# Editing a minibinder for the Spt6 SH2 domain, round by round

The target is the SH2 domain of transcription elongation factor Spt6 from *Emericella nidulans*.

Target sequence: PLFRPFNSTQAVEFLGSQSRGDVVIRPSSKGPDHLAVTWKVADGIFQHIDVLELDKENEFSVGRTLKVGGRFTYSDLDDLIFNHVKAMAKKVDEMMLHEKY

Starting binder sequence: SSKEMIQKIAKIYIRKFKKESEDPIEFIIKVALIIKREMKKAGIKKLNLYFEDDDGQLWEVEVNGDDSDDDDQ

Folding the sequences together gives this model.
């Protein structure tokens, strides 16, 4: 649903006009077992996240287990988006409210 | 030279915020905001920042210094 055939530059260009917290899921240059997630942290600030897919049914399906770094494991893309990315976005919103400059 | 200056500023703030913050996301975002401000002053349009936390997780943060809203002010 959020998959875009974007590289990292195209994802940032797309997200530039979007709201803080918006997410793009895209192909990874690391290979077919990887996804990349790019999200808008703040105006002009974006994070690129490497996602390793495990337990894929086939080359064209999303893996049944998603790993971010060495310690974070998620059961599907919705789990990753809501419990990793949106949790970070909420933290950023709280920070922006406190750093009124 | 301007990129080297921003990298030195980033290392200073990374060291400072790491001591003050236990939340790696809060730390990374604070550093990115300061770097974006310094990039605007130096006329640098884009930097990619790479952070490695204590767990070995690599964070890639892209910062764009060219903000069209600043041109209106």
């Amino acid at each position: 649903p959020l998959f875009r055939p974007f590289n990292s530059t195209q994802a940032v260009e797309f997200l530039g006009s979007q709201s803080r917290g918006d997410v793009v899921i895209r192909p990874s240059s690391k290979g077919p077992d990887h996804l990349a997630v790019t999200w808008k942290v703040a105006d002009g600030i974006f994070q690129h996240i490497d996602v390793l897919e495990l337990d894929k049914e086939n080359e064209f399906s999303v893996g049944r287990t998603l790993k971010v770094g060495g310690r974070f494991t998620y059961s599907d893309l919705d789990d990753l988006i809501f419990n990793h990315v949106k949790a970070m976005a909420k933290k950023v919103d709280e920070m922006m409210l406190h750093e009124k400059y | 030279s301007s990129k080297e200056m921003i990298q030195k500023i980033a290392k200073i703030y990374i060291r400072k915020f790491k001591k003050e913050s236990e939340d790696p996301i809060e730390f990374i975002i604070k550093v990115a905001l300061i770097i974006k401000r310094e990039m605007k002053k130096a006329g640098i349009k884009k930097l990619n920042l790479y952070f490695e936390d204590d767990d070995g997780q690599l964070w890639e943060v892209e910062v764009n210094g060219d903000d069209s809203d600043d041109d209106d002010q």

Every structure and every binding outcome described here is computed; none has been measured.

## I29N, K46N, E60Q, N64S

The starting design is the current lead. On its second helix, the binder's I29 rests against the target's V41, V92 and M95. K46, on the first strand, only grazes T9. On the second strand, E60 and N64 pair backbone to backbone with the target's H48 and G44 and also lie against them. What happens when all four change, with asparagine replacing the isoleucine?

The modelled interface deteriorates sharply, and the lead stays as it was. N29 keeps only V41, and N46 has no steady contact. Q60 and S64 hold on to theirs, though the whole pose shifts. A polar amide probably suits this greasy patch less well than isoleucine, but four edits came together.

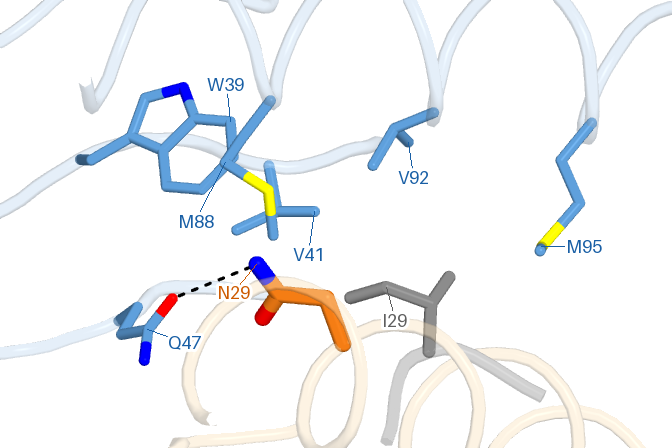
The I29N edit near the target's W39, V41, V92 and M95, with the old side chain in gray, the new one in orange and the target's residues in blue. Dashes in these pictures mark polar contacts in a single prediction; the text counts only contacts that most of the models share.

## E26M, I29Y, E62F, V63Q

E26 sits on the second helix against the target's M95, one turn before I29. On the second strand, E62 touches V12, pairs its backbone with F46 and hydrogen-bonds to H48 through its side chain. Its neighbor V63 only brushes G44 and I45. Would a larger, aromatic residue at 29 help, alongside these other changes?

By the model, this version is less likely to bind. Y29 actually touches more of the target: V41, A42, I45, V92, M95 and M96. M26 still reaches M95. But F62 loses all its old contacts and pairs with G44 instead, Q63 touches nothing steadily, and the pose shifts. Phenylalanine cannot replace the glutamate's charged side chain beside H48, which may be part of the cost.

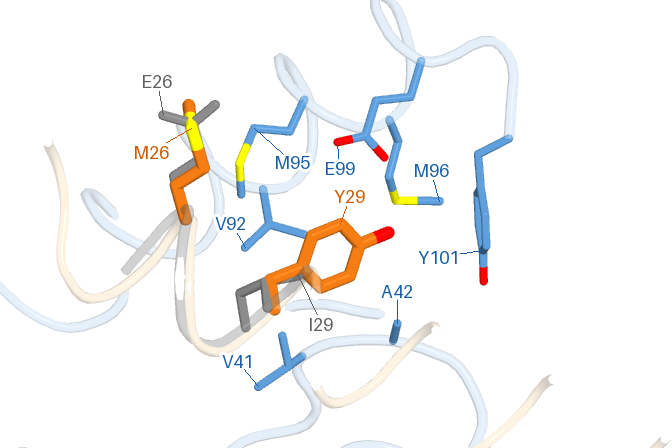
The I29Y and E26M edits, with the target's V41, A42, V92, M95, M96, E99 and Y101.

## L33Q, K36R, Q57H, E62D

L33, further along the second helix, lies against the target's I45 and M96. K36, near the helix end, uses its side chain to hydrogen-bond to the backbone of D43, and it also touches I45. Q57, on the second strand, meets G69 and F72. E62 has the contacts described above. Can these four positions take closely sized, mostly polar replacements?

The modelled interface deteriorates. Q33 now meets only Y101, and R36 keeps the hydrogen bond but not I45. H57 moves to Q47 and I49 and hydrogen-bonds to H84. D62 pairs with G44 rather than F46, and L58 takes over E60's backbone pairing with H48. Trading leucine for polar glutamine likely gives up greasy contact, though the shifted strand blurs the picture.

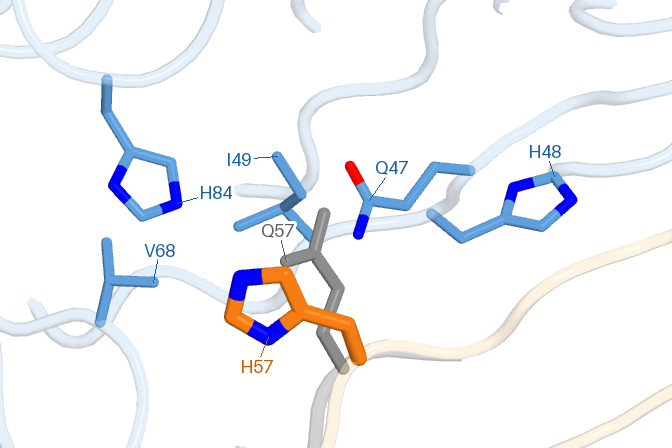
The Q57H edit with the target's Q47, H48, I49, V68 and H84, the old binder laid onto the new pose.

## I25L, K46D, W59E, V63T

I25 begins the greasy face of the second helix and touches the target's M88. W59, on the second strand, lies against Q47. K46 and V63 make only faint contacts, with T9 and with G44 and I45. Does the interface tolerate leucine for isoleucine when a tryptophan also becomes a glutamate?

It is much less likely to bind, by the model. No trustworthy arrangement emerges, so there are no new contacts to read, and nothing here shows which edit matters most.

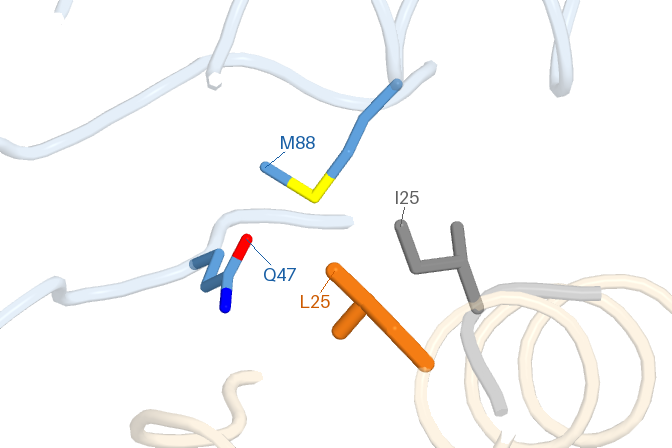
The I25L edit beside the target's Q47 and M88.

## D23S

One edit this time. D23 sits in the loop just before the second helix, where its negative charge forms a salt bridge with the target's K91. What does the interface lose, or gain, if a small, uncharged serine takes its place?

The modelled interface improves, and D23S is carried forward into the new current lead. S23 merely grazes K91, so the salt bridge is gone. Meanwhile I25 gains contact with K91 and V92, and I29 gains I45 while losing V92. The fuller contact at I25 may outweigh the lost charge pair.

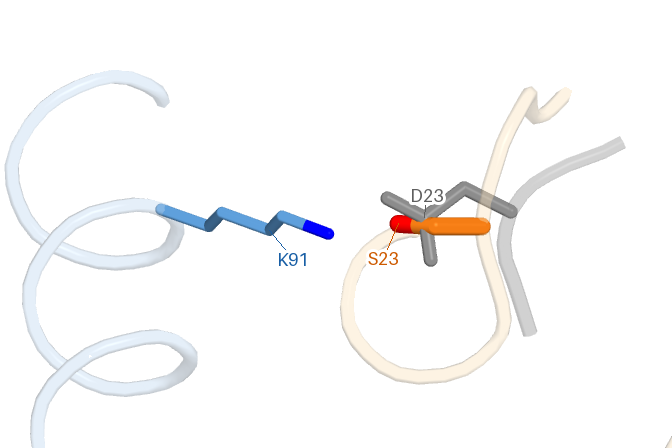
The D23S edit beside the target's K91.

## K36Y

In the current lead, K36 still hydrogen-bonds through its side chain to the backbone of the target's D43. Could a tyrosine do more here, with its broad ring?

The model rates this version less likely to bind. Y36 does touch D43, G44 and I45, but the hydrogen bond is gone. Elsewhere, I25 loses K91 and V92, and I29 loses I45. The tyrosine's bulk may win local contact at the expense of the helix's other contacts.

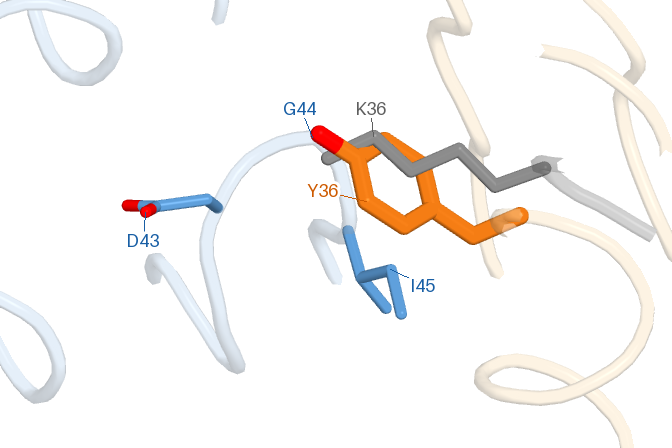
The K36Y edit with the target's D43, G44 and I45.

## I29S

I29 now touches the target's V41, I45, M95 and M96, a wholly greasy set. With nothing else changed, how much depends on that one side chain?

Enough that the modelled interface deteriorates. S29 keeps only M95, and the neighboring K30 loses its own contact with M95. Serine is small and polar, so it probably leaves this greasy patch poorly covered.

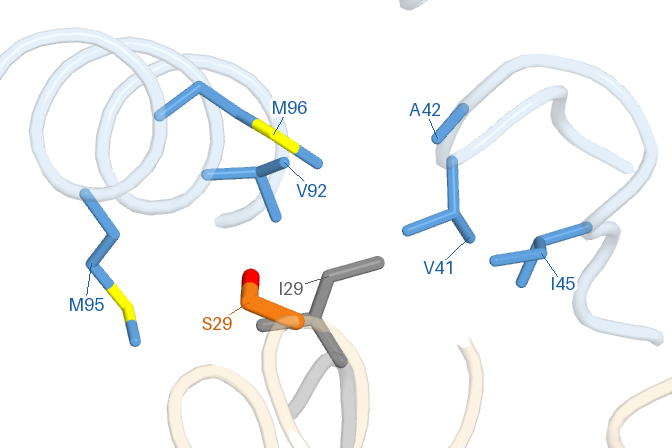
The I29S edit with the target's V41, A42, I45, V92, M95 and M96.

## I29L, Q57L

The same helix position comes up again, this time with leucine. On the second strand, Q57 also becomes leucine; until now it has rested against the target's G69 and F72. What do two leucines do together?

They give an interface that is more likely to bind, by the model, and both edits join the current lead. L29 touches V92, M95 and M96, trading away V41 and I45. L57 meets V68 and F72. A greasy side chain probably suits V68 and F72 better than glutamine's amide, although the two edits were never separated.

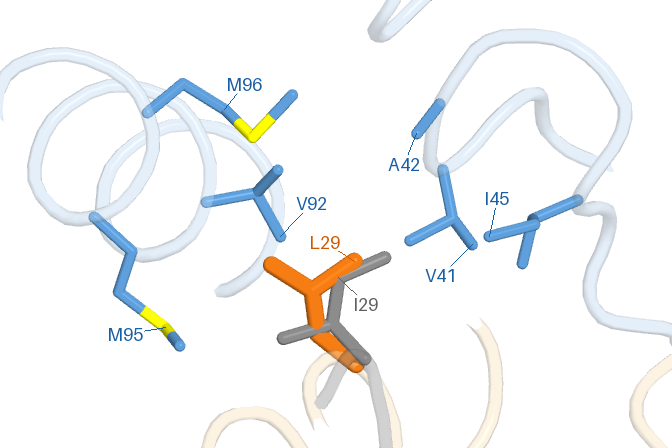
The I29L edit with the target's V41, A42, I45, V92, M95 and M96.

## E22D, L33H, E62R, N64F

E22, in the loop before the second helix, only skims the target's K91. L33 rests on I45. E62 touches V12, pairs with F46 and hydrogen-bonds to H48, while N64 pairs with G44 and lies against it. If the glutamate's charge is reversed and the other three residues change too, does the strand hold?

The modelled interface deteriorates badly, and the lead is unchanged. D22, H33 and F64 have no steady contacts. R62 is busier, touching V12, G44 and F46 and forming a salt bridge with the target's E13, but its backbone now pairs with G44 and the pose shifts. One new charge pair apparently does not repay what is lost around it.

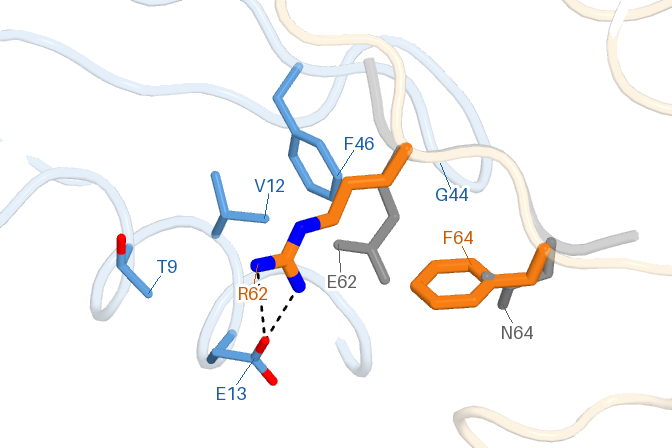
The E62R and N64F edits with the target's T9, V12, E13, G44 and F46, the old binder laid onto the new pose.

## L29K, K30I, A32S, E60R

Three neighbors on the second helix change here. L29 touches the target's V92, M95 and M96, K30 touches M95, and A32 rests on I45. On the second strand, E60 pairs with H48 and lies against it. Can a lysine at 29 find a partner of its own?

It does, forming a salt bridge with the target's E99, yet the design is much less likely to bind, by the model. K29 keeps M95 only, I30 has no steady contact, and S32 just skims I45. R60 retains only its backbone pairing. I25 also loses W39 and M88. A charged group is probably a poor match for the greasy surroundings of position 29, though the four edits cannot be untangled.

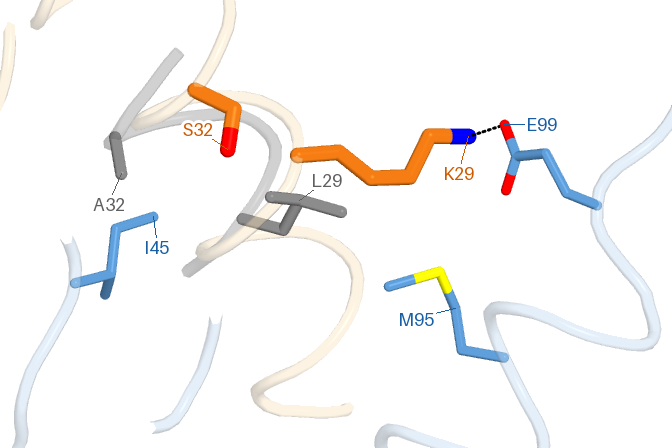
The L29K and A32S edits with the target's I45, M95 and E99, the old binder laid onto the new pose.

## E26Q, D55F, E60F, N64P

E26 touches the target's M95. D55, in the loop leading into the second strand, forms a salt bridge with R71, adds a backbone hydrogen bond to it, and touches F72. E60 and N64 pair with H48 and G44. What becomes of the interface with two phenylalanines, a glutamine and a proline?

It deteriorates sharply in the model, which again reaches no reliable arrangement, so there are no new contacts to compare. Phenylalanine has no charge with which to keep D55's salt bridge, a plausible part of the loss, but the blame cannot be assigned.

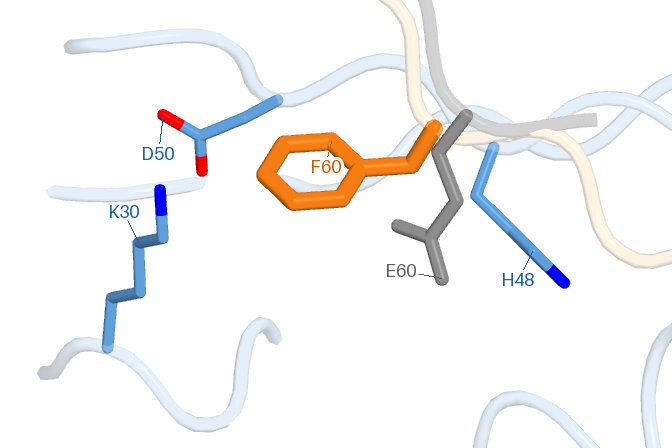
The E60F edit near the target's K30, H48 and D50.

## A32F, D54Y

A32 is a small residue resting on the target's I45. D54, in the loop before the second strand, comes only marginally close to R71. Would two aromatic rings add useful surface?

The model says no, and by a large margin: the interface is far less likely to bind. Yet F32 still rests on I45 and Y54 still only skims R71, so the contacts do not explain the size of the drop. Crowding by the much larger phenylalanine is one possibility.

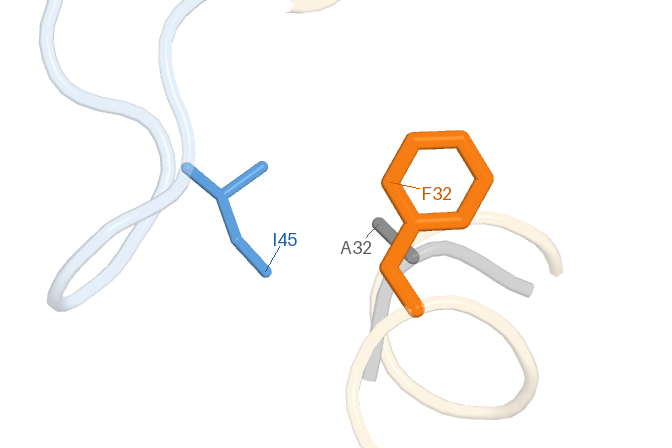
The A32F edit beside the target's I45.

## I25S, N64D

In the current lead, I25 touches the target's W39, M88, K91 and V92. N64 keeps its backbone pairing and contact with G44. How does the interface respond to serine at 25 and a negative charge at 64?

There is a steep predicted decline. S25 retains M88 and K91 but loses W39 and V92, while D64 keeps both of N64's contacts. D55 also loses F72. The smaller, polar serine probably covers the greasy surface less well, though N64D cannot be cleared on this evidence.

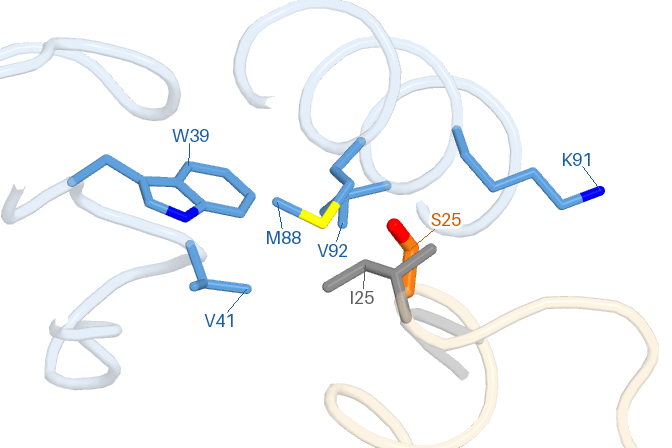
The I25S edit with the target's W39, V41, M88, K91 and V92.

## L29S

Serine returns to position 29, alone, but now it replaces a leucine that touches the target's V92, M95 and M96. Does the answer change with the background?

The direction does not, and the drop is large: the modelled interface deteriorates sharply. S29 only skims M95, and K30 loses M95 as well. As before, a short polar side chain likely leaves the greasy patch uncovered.

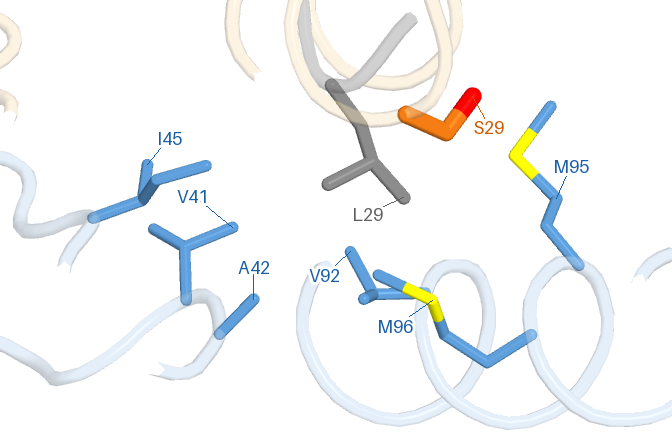
The L29S edit with the target's V41, A42, I45, V92, M95 and M96.

## E22P

E22 only skims the target's K91 from its loop. Does a rigid proline, with no charge, matter there?

Hardly at all: the prediction is essentially unchanged, and the current lead stays in place. P22 has no steady contact with the target. There was probably little at this position to lose.

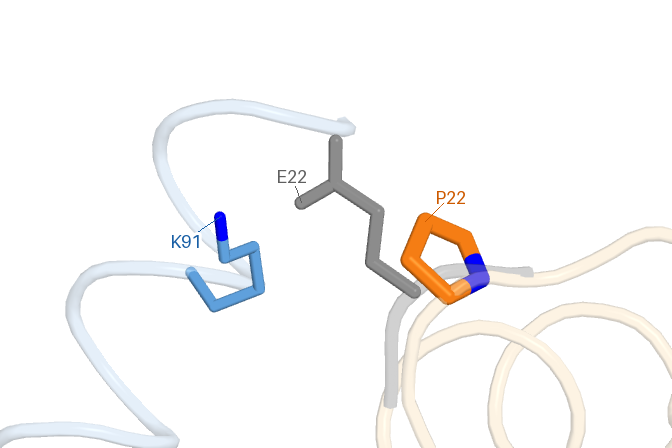
The E22P edit beside the target's K91.

## E22D, I25T, E26H, D54E

I25 has its four contacts, with the target's W39, M88, K91 and V92, and E26 touches M95. E22 and D54 sit at the margins, near K91 and R71. Is threonine, which is branched like isoleucine but more polar, good enough at 25 when the others change too?

By the model, the combination is less likely to bind. T25 keeps M88 and K91 but not W39 or V92. H26 still touches M95, D22 and E54 have no steady contacts, and K30 loses M95. Threonine's smaller greasy surface is a likely contributor.

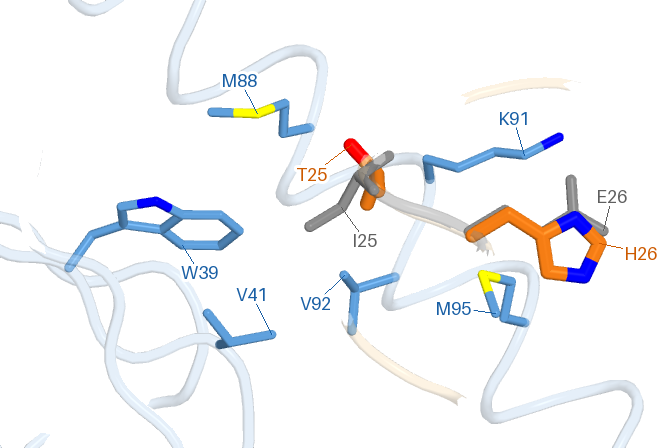
The I25T and E26H edits with the target's W39, V41, M88, K91, V92 and M95.

## L29I, L33F, N64D, D67L

Position 29 goes back to isoleucine, replacing a leucine that touches the target's V92, M95 and M96. L33 rests on I45, and N64 pairs with G44 and lies against it. D67, in the loop after the second strand, only skims D43 and G44. What do these four do as a set?

The modelled interface improves, and all four edits are carried into the new current lead. F33 now reaches A42, I45, M96 and Y101. I29 touches I45 and M95, D64 keeps N64's contacts, L67 has no steady contact, and K36 loses its hydrogen bond to D43. The large aromatic ring at 33 plausibly fills out the greasy contact, but the gain belongs to the set.

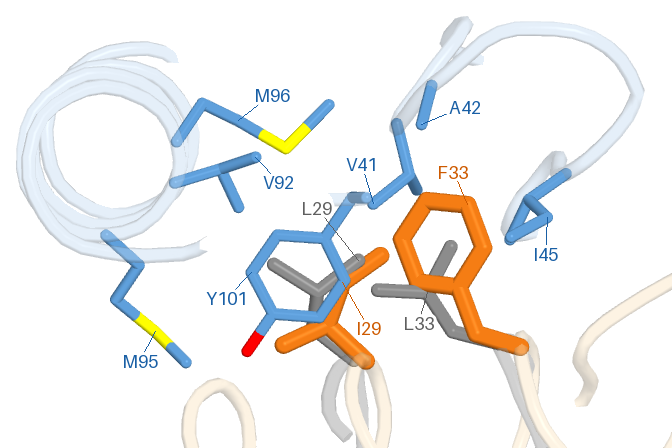
The L29I and L33F edits with the target's V41, A42, I45, V92, M95, M96 and Y101.

## I29V, A32Q

I29 now touches the target's I45 and M95, and A32 rests on I45. Is valine, still greasy but one carbon shorter, an adequate stand-in when glutamine arrives at 32?

The pair makes the design less likely to bind, by the model. V29 touches M95 and M96, Q32 keeps I45, and K36 even regains its hydrogen bond to D43. However, I25 loses W39, M88 and K91, gaining only V41. That loss at I25 may account for the decline; which edit causes it is unclear.

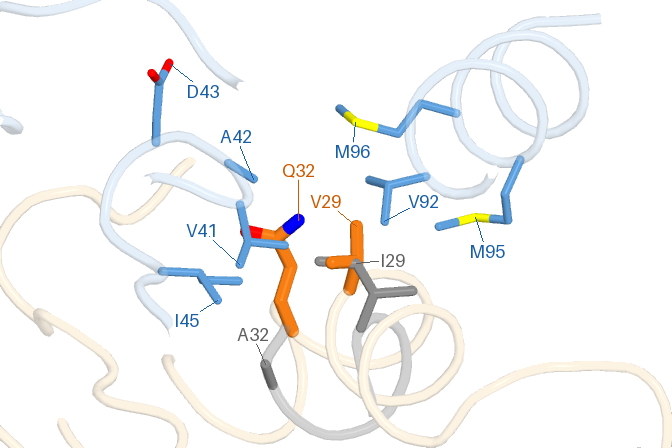
The I29V and A32Q edits with the target's V41, A42, D43, I45, V92, M95 and M96.

## E26G, K46R, L57I, V63A

In the current lead, E26 touches the target's K91 and M95 and forms a salt bridge with K91. L57 rests on V68. K46 and V63 only skim T9 and G44. Can the interface spare the glutamate's side chain while three other positions change modestly?

The modelled interface deteriorates sharply. G26 just skims M95, I57 touches Q47 and V68, and R46 and A63 have no steady contacts. The pose shifts, and I29 loses both I45 and M95. Glycine has no side chain to hold the salt bridge, a likely cost, though not one this set isolates.

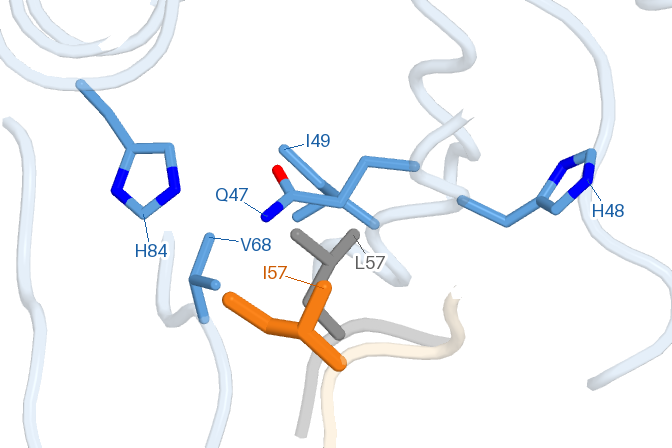
The L57I edit with the target's Q47, H48, I49, V68 and H84, the old binder laid onto the new pose.

## The best design overall

The best design is the lead that came from the round with L29I, L33F, N64D and D67L. Compared with the start, it carries D23S, L33F, Q57L, N64D and D67L, with position 29 back at isoleucine. The model rates it far more likely to bind than the starting design.

Final binder sequence: SSKEMIQKIAKIYIRKFKKESESPIEFIIKVAFIIKREMKKAGIKKLNLYFEDDDGLLWEVEVDGDLSDDDDQ

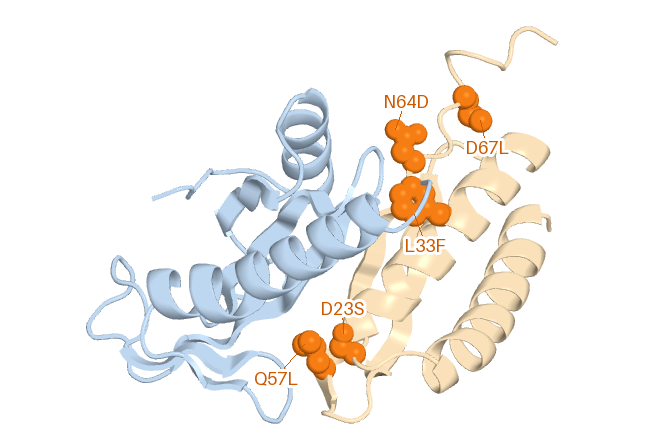
The whole final complex, with the target in pale blue, the binder in pale orange, and the side chains that differ from the start shown as orange spheres.

## What this target wants from a binder

The predictions favor a greasy helix face set against the target's W39, V41, A42, I45, M88, V92, M95 and M96. Position 29 is the clearest case. Serine fails there alone, twice, and asparagine and lysine appear only in losing sets. Isoleucine and leucine both appear in leads, whereas tyrosine and valine sit in losing sets, so greasiness alone may not be enough.

Position 25 also seems to want isoleucine: leucine, serine and threonine all come with declines, always alongside other edits. At 33, phenylalanine belongs to a winning set, while glutamine and histidine belong to losing ones. At 32, small alanine is the safe choice, since serine, phenylalanine and glutamine all arrive with losses. Tyrosine at 36 is disfavored on its own, but lysine's hydrogen bond to D43 is absent from the best design, so it does not look essential.

Charge appears useful at the edges. E26 pairs with the target's K91 in the final design, and D55 pairs with R71; every replacement tried at either position came in a losing set. Yet a salt bridge is not valuable in itself, because removing D23's improved the prediction.

On the second strand, the backbone pairing of E60, E62 and D64 with the target's H48, F46 and G44 is worth preserving. E62 adds a side-chain hydrogen bond to H48, and all its replacements came in losing sets. Leucine at 57, against V68, is favored over glutamine, with the doubt that it arrived together with another edit. Position 22 matters little, at least for proline.

What to avoid, then, is a polar or charged side chain at 29, bulk at 32, and sets of edits that shift the strand out of its pairing.